Interviewer: The target is a GNAT family N-acyltransferase from Acinetobacter: MTEQELDRIGKFRLAQYQRRLPYMLSSLDPDGQDAFDQHSYHFYIQDEQHILAVVRYTPAPFELAQLLQKDQFFAVLTENNQEKTLEISRLIAADTHHYRGLMPALLLYSSLYLSLVGGYRYYITYCRADRAAKFSSFRQNVTQQQFKIPSRGEQHYLLYAGTLSSACWQGIRSAYQRRVKKNHA

The starting nanobody, numbered sequentially like the target, is: QVQLVESGGGLVQAGASLRLSCAASGSISGIRPKSMGWYRQAPGKQRELVAAISGSDGTANYADSVKGRFTISRDRAKNMVYLQMNSLKPEDTAVYYCNFALLLRGRRESSWGQGTQVTVSS

Backbone model:
């Protein structure tokens, strides 16, 4: 990932968070980047030089290790799994696009690549508890534990952990269901 | 190590203007910031991004609540960043913090000032 590509992703994050999740802007430097970006894997989809969706995969050390109390963190992730675990974060789709399946396709492609090429097996992530229904790619491994991030106000978050193959599975299932619908039309 | 000092805060009436300044000093010689920006935090609220400017191309970004009223600018030679705040509202009352993001020896480092109080009375 080049510095120029990270700069483009940072601008995209700022624009999307400003419109939809302005409280998240305090978690970024003014260019829309943070200290985890340089040791992370980044994936994006674009159309004519306009980024449509992004996702970040962070190997250890994880952002969640700084956001959670120690006992909460180790309840989700054992020390044995850290070397093969990626933290998924900064999962953002543009609010002006109408492409169905964009985020599932991005997650399928990126998780498959990191599993096969990188040898990673597991993920950890989190999302707002009030958005859990929209976080369908990770539903199979919901921990049910909620937490707050003090720097992000009174929002409650859910922890998710599981295998990268579960994200691939949801992408494959969505693509198959769309193909079946086309065949009956 | 980079040290940031904000200035220009104060108590003003609604509708007034203020200009905040942020000066970088210390080990910044020969280093160009990747980005510079202003954040604010009102009592009992989360810190929020107000305005940002890119170190590379000078592109600015603003919070919706301040668009058209606030202008961020920079002086590249002096490593200064400014926030011109026009048509101030009581809702703009907060401590304003300057942030510079730098790449030092290939690592991203973020520096914060101690903040300057802006109070807007109705």
């Amino acid at each position: 990932m080049t510095e120029q590509e990270l700069d483009r992703i940072g601008k995209f994050r700022l624009a999307q968070y400003q419109r939809r999740l302005p409280y998240m802007l305090s978690s970024l430097d003014p260019d829309g980047q943070d200290a985890f970006d340089q040791h992370s894997y980044h994936f994006y989809i674009q159309d004519e030089q306009h980024i449509l969706a992004v996702v970040r995969y962070t190997p250890a050390p994880f952002e969640l290790a700084q956001l959670l109390q120690k006992d909460q963190f180790f309840a989700v992730l054992t020390e044995n799994n850290q070397e093969k675990t990626l933290e998924i974060s900064r999962l953002i789709a543009a609010d002006t696009h109408h492409y169905r399946g964009l985020m599932p396709a991005l997650l399928l492609y990126s998780s498959l690549y990191l599993s096969l090429v990188g040898g990673y097996r597991y993920y950890i992530t989190y999302c707002r508890a009030d958005r859990a229904a929209k976080f369908s790619s990770f539903r199979q491994n919901v921990t049910q534990q909620q937490f707050k991030i003090p720097s992000r106000g009174e929002q409650h978050y859910l922890l998710y952990a599981g295998t990268l193959s579960s994200a691939c599975w949801q992408g494959i299932r969505s693509a198959y269901q769309r193909r079946v619908k086309k065949n009956h039309a | 190590q980079v040290q940031l000092v904000e200035s220009g805060g104060g108590l003003v009436q609604a509708g007034a203007s203020l200009r905040l300044s942020c000066a970088a000093s210390g080990s910044i010689s020969g280093i160009r910031p990747k980005s510079m920006g202003w954040y604010r935090q009102a009592p009992g609220k989360q810190r929020e991004l107000v305005a940002a400017i890119s170190g590379s191309d000078g592109t600015a970004n603003y919070a919706d609540s301040v668009k058209g009223r606030f202008t961020i600018s920079r002086d590249r030679a002096k490593n200064m960043v400014y926030l011109q705040m026009n048509s101030l509202k009581p809702e703009d009352t907060a401590v304003y913090y300057c942030n510079f993001a730098l790449l030092l020896r290939g690592r991203r480092e973020s520096s914060w000032g101690q903040g300057t109080q802006v109070t807007v009375s109705s």

Designer: Every structure and binding effect here is computed rather than measured.

Interviewer: What happens with p.Lys34Arg in the nanobody's CDR1 and p.Ala60Ile in CDR2?

Designer: The mutant ranks about level with the starting design, which remains the reference. Arginine keeps the positive charge and reproduces lysine's salt bridges to the target's Glu3 and Asp7. Neither residue at position 60 makes steady contact.

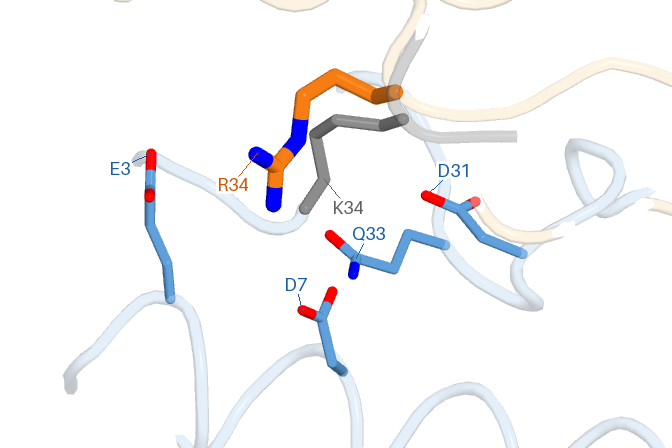
The p.Lys34Arg site near target Glu3, Asp7, Asp31 and Gln33, with the old side chain gray, the new one orange and target residues blue. The close-ups each come from a single predicted structure, whose polar contacts are dashed; the description keeps to bonds found in a majority of the models.

Interviewer: And p.Ala52Val with p.Asp57Tyr, both in CDR2?

Designer: They are predicted to destabilize the complex severely and are dropped. Ala52 rests against the target's Pro30, and Asp57 pairs with its Lys11. The mutant has no reliable pose, so crowding by valine and loss of the charge pair are only possible explanations.

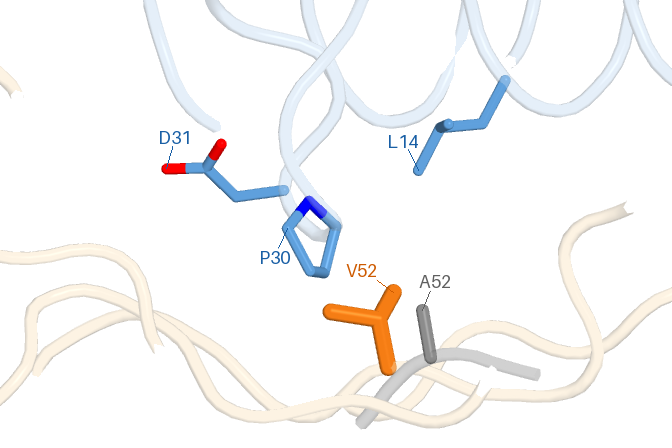
The p.Ala52Val substitution beside target Leu14, Pro30 and Asp31.

Interviewer: How about p.Gly37Arg in CDR1 with p.Gly106Trp in CDR3?

Designer: That mutant ranks far lower, so the reference stands. The glycines only graze the target, at Pro30 and Gln38 respectively. Either large replacement might lack room, but no dependable pose emerges to show it.

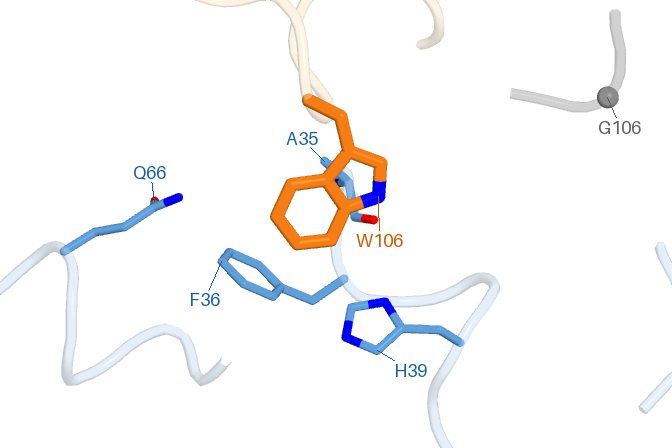
The p.Gly106Trp substitution, overlaid on the reference pose, near target Ala35, Phe36, His39 and Gln66.

Interviewer: What do p.Leu103Ser and p.Leu104His do in CDR3?

Designer: Together they are predicted to boost binding, and this becomes the reference. Leu103 hardly reaches the target's Glu3 and Gln38, whereas serine hydrogen-bonds to Glu3, a plausible advantage beside an acid. Position 104 has no steady contact before or after. The binder's Arg32 also gains a salt bridge to Glu3, while its Lys34 trades Glu3 for Asp31. The two substitutions' contributions cannot be separated.

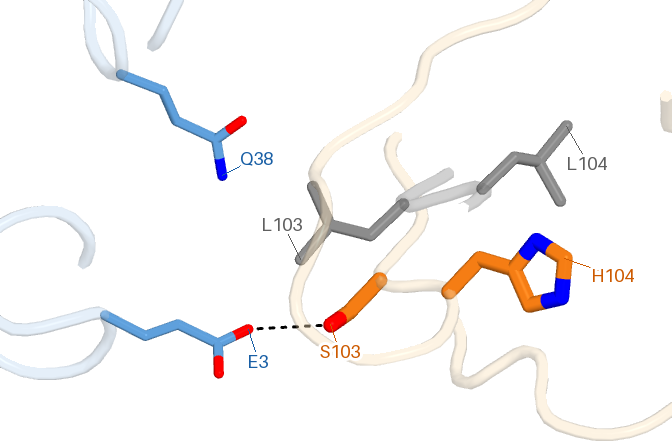
The p.Leu103Ser and p.Leu104His substitutions with target Glu3 and Gln38.

Interviewer: What about p.Ala101Asn, in the same loop?

Designer: Predicted binding is sharply diminished, and alanine stays. Its methyl group lies against the target's Asp31. The mutant cannot be placed with confidence, which suggests this spot cannot accommodate a larger, polar side chain.

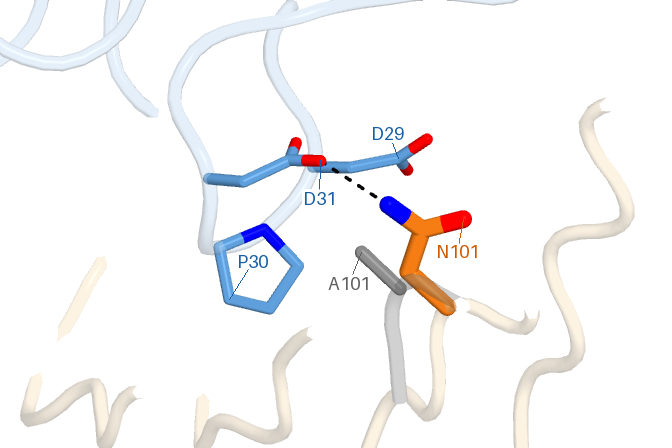
The p.Ala101Asn substitution next to target Asp29, Pro30 and Asp31.

Interviewer: How does p.Ser54Asp in CDR2 fare?

Designer: It is predicted to stabilize the complex and joins the reference. Serine has no lasting contact, but aspartate forms a salt bridge with Lys11 on a target helix. That complementary charge is the likely reason, although the binder's Arg47 also gains a hydrogen bond to the backbone of target Ser26.

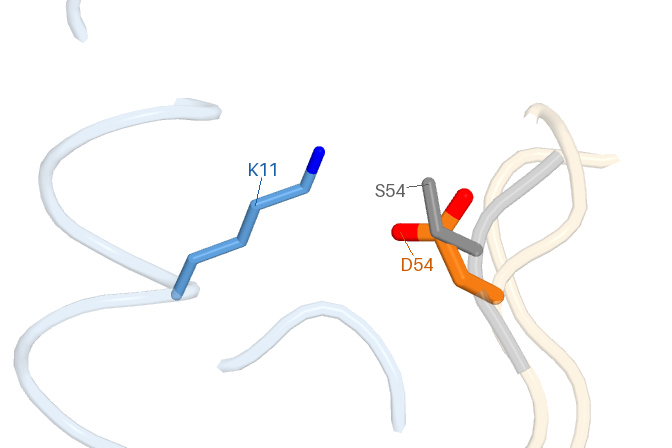
The p.Ser54Asp substitution and target Lys11.

Interviewer: And p.Asn99His with p.Arg107Gln in CDR3?

Designer: This pair ranks lower and is set aside. Histidine keeps asparagine's hydrogen bond to the target's Asp29 and its contact with Pro30, and adds packing against Asp29. Position 107 skims target Gln38 either way. Elsewhere, the binder's Lys34 switches from Asp31 back to Glu3, but the contacts offer no clear cause for the decline.

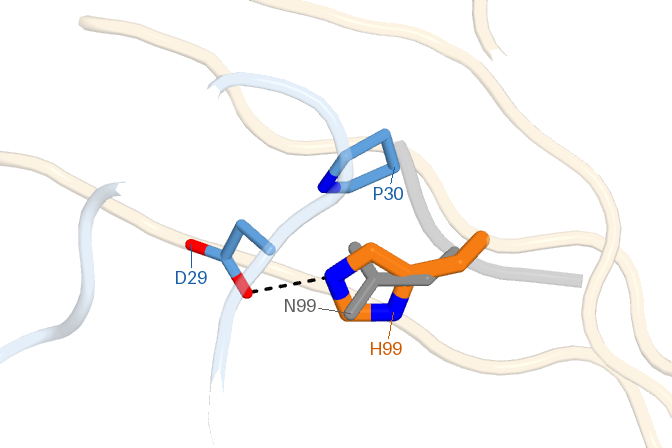
The p.Asn99His substitution beside target Asp29 and Pro30.

Interviewer: What comes of p.Ser35Gly in CDR1 with p.Arg107Glu in CDR3?

Designer: The mutant ranks higher, and both carry forward. Serine presses against the target's Pro30 and Asp31, while glycine only brushes them. Position 107 remains marginal to target Gln38 despite its reversed charge. The binder's Arg32 gains a salt bridge to Asp7, and its Leu49 a backbone hydrogen bond to Ser26, as some other hydrogen bonds disappear. Removing a side chain may let the nanobody settle differently, though neither substitution can be credited alone.

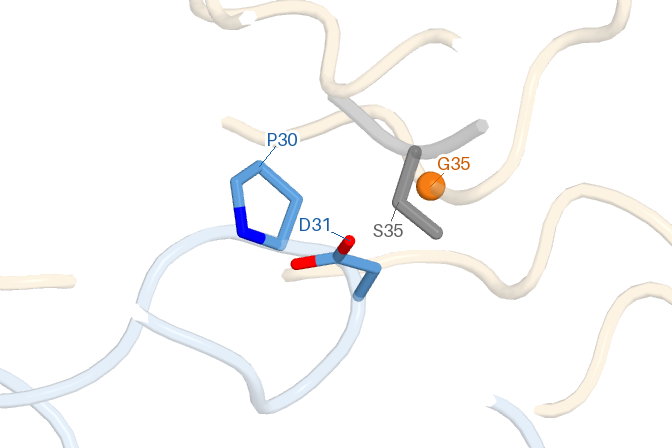
The p.Ser35Gly substitution beside target Pro30 and Asp31.

Interviewer: What does p.Gly37Lys do by itself?

Designer: It is predicted to diminish binding greatly, so glycine remains. Lysine packs against the target's Pro30, which glycine scarcely meets, but the whole pose moves. The binder's Tyr39 loses Pro30, and Leu49 loses its hydrogen bond to target Ser26. The space over glycine seems necessary for the target's loop to sit properly.

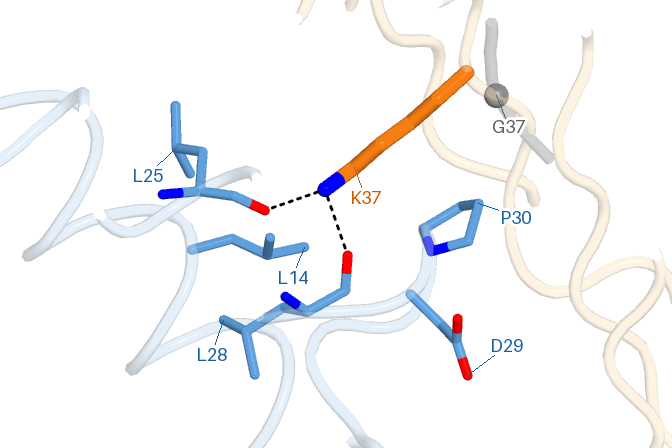
The p.Gly37Lys substitution with target Leu14, Leu25, Leu28, Asp29 and Pro30.

Interviewer: How about p.Gly35Phe with p.Asp54Leu?

Designer: The complex is predicted to be strongly destabilized, and neither is kept. Phenylalanine covers the target's Asp29, Pro30 and Asp31. Leucine meets Pro30 and Asp31, whereas Asp54 by now only grazes target Lys11. The nanobody shifts, breaking its Lys34 salt bridge to Asp31 and its Tyr39 hydrogen bond to the Leu28 backbone. Hydrophobic bulk against this acidic loop appears to displace better interactions.

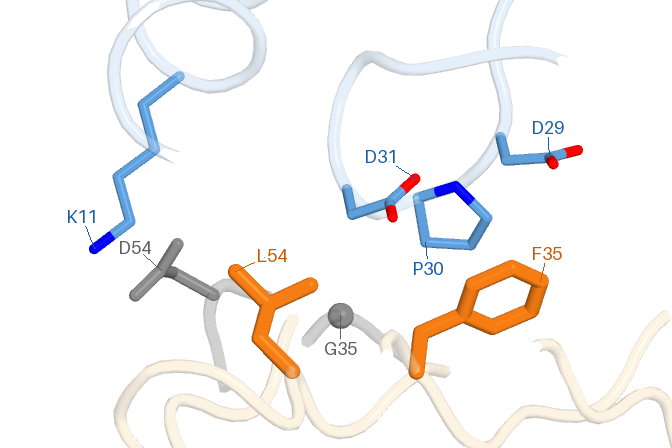
The p.Gly35Phe and p.Asp54Leu substitutions with target Lys11, Asp29, Pro30 and Asp31.

Interviewer: And p.Arg32His with p.Gly37Phe in CDR1?

Designer: They rank far below the reference, which is unchanged. Arg32 bridges the target's Glu3 and Asp7, a job that shorter, mostly neutral histidine is poorly suited to. Phenylalanine adds bulk beside target Pro30, as arginine and lysine do at position 37. Without a trustworthy pose, either could be responsible.

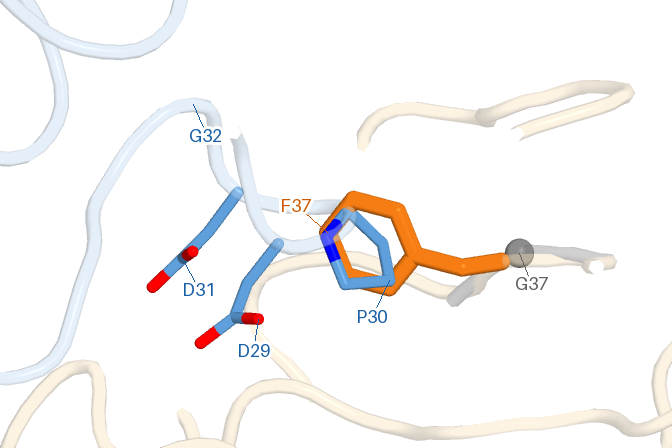
The p.Gly37Phe substitution, overlaid on the reference pose, near target Asp29, Pro30, Asp31 and Gly32.

Interviewer: What about p.Pro33Ile in CDR1 with p.Ser110Lys in CDR3?

Designer: Predicted binding is essentially unchanged, so the reference holds. Position 33 makes no steady contact in either form. Lysine turns serine's faint contact with the target's Asp29 into a salt bridge, perhaps adding little because the binder's Arg108 already pairs with that acid.

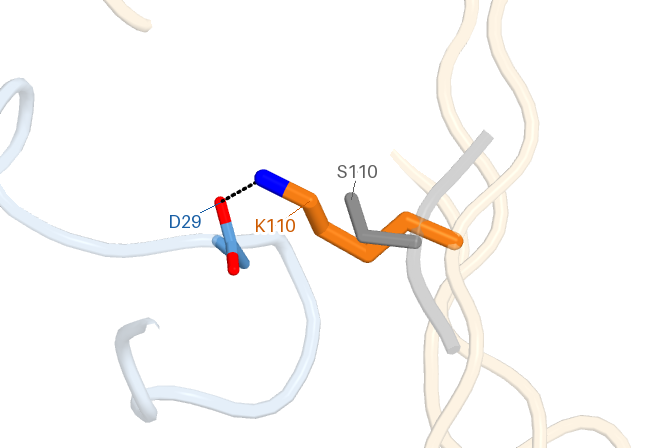
The p.Ser110Lys substitution and target Asp29.

Interviewer: How do p.Ser103Thr and p.Arg108Gln fare in CDR3?

Designer: They are predicted to diminish binding drastically and are discarded. Ser103 hydrogen-bonds to the target's Glu3. Arg108 forms salt bridges with its Asp29 and Asp31 and lies along Gln33, Asp34 and Gln38. Threonine retains a hydroxyl while glutamine loses the charge, making position 108 the likelier cause, but the mutant yields no credible pose to check.

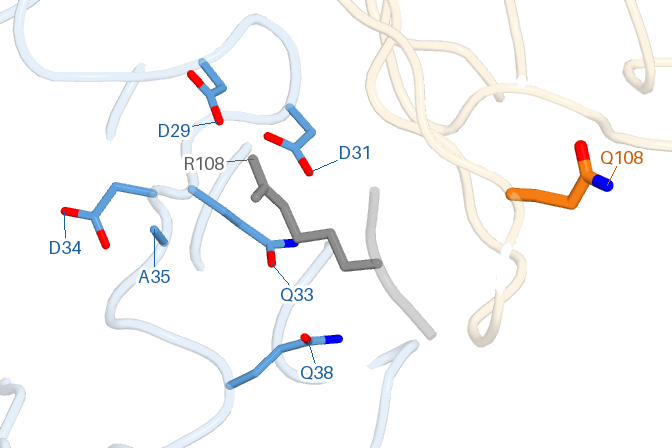
The p.Arg108Gln substitution, overlaid on the reference pose, with target Asp29, Asp31, Gln33, Asp34, Ala35 and Gln38.

Interviewer: What happens with p.Gly35Ser and p.Ser103Leu, which restore two starting residues?

Designer: The mutant ranks lower, so Gly35 and Ser103 stay. Serine again packs against the target's Pro30 and Asp31, and leucine touches Glu3 without the hydrogen bond. The binder's Asp54 regains its salt bridge to Lys11, but Arg32 loses Asp7 and Leu49 loses its bond to Ser26. This supports at least one of the smaller residues being useful, without saying which.

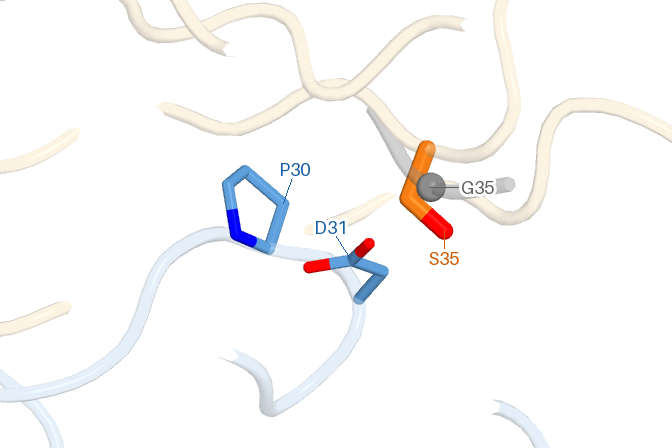
The p.Gly35Ser substitution beside target Pro30 and Asp31.

Interviewer: And p.Ser110Tyr in CDR3?

Designer: It leaves the predicted stability about the same and is not adopted. Serine is only just in reach of the target's Asp29, and tyrosine finds no steady partner. Position 110 looks peripheral and tolerant.

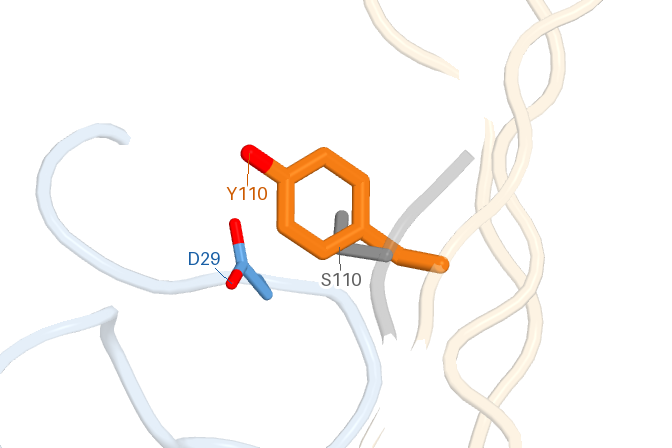
The p.Ser110Tyr substitution near target Asp29.

Interviewer: Which design is best overall?

Designer: The one carrying p.Ser35Gly, p.Ser54Asp, p.Leu103Ser, p.Leu104His and p.Arg107Glu. It ranks far higher than the start, with a confidently predicted interface: QVQLVESGGGLVQAGASLRLSCAASGSISGIRPKGMGWYRQAPGKQRELVAAIDGSDGTANYADSVKGRFTISRDRAKNMVYLQMNSLKPEDTAVYYCNFALSHRGERESSWGQGTQVTVSS

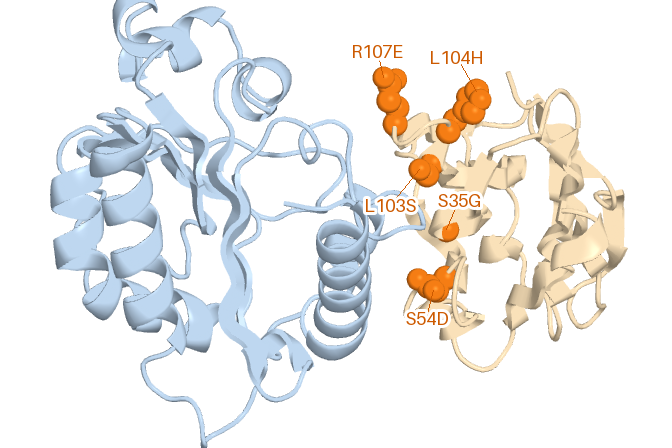
The final complex, with the target pale blue, the binder pale orange and side chains that differ from the start as orange spheres.

Interviewer: What does this target want from a binder?

Designer: The predictions favor positive side chains facing its acids: binder Arg32 at Glu3 and Asp7, Lys34 at Asp7 and Asp31, and Arg108 at Asp29 and Asp31. A small hydroxyl at binder position 103 complements Glu3. Around the target's Lys11 they favor acidic residues, Asp57 and Asp54, although the latter's salt bridge comes and goes.

Against the target's Pro30 and Asp31, they favor a close fit using the binder's small Gly35, Gly37, Ala52 and Ala101, alongside Tyr39 and Asn99. The framework extends the interface, with Tyr39, Leu49 and Tyr62 hydrogen-bonding to target Leu28, Ser26 and Gln18, respectively.

The main thing the predictions advise against is added bulk near that loop, most clearly at binder positions 37 and 101. Removing the charges at 32, 57 or 108 also looks risky, though each is changed only alongside another substitution. Changes at 33, 60 and 110 bring no predicted gain, and an extra contact is of little use if it pushes the nanobody out of place.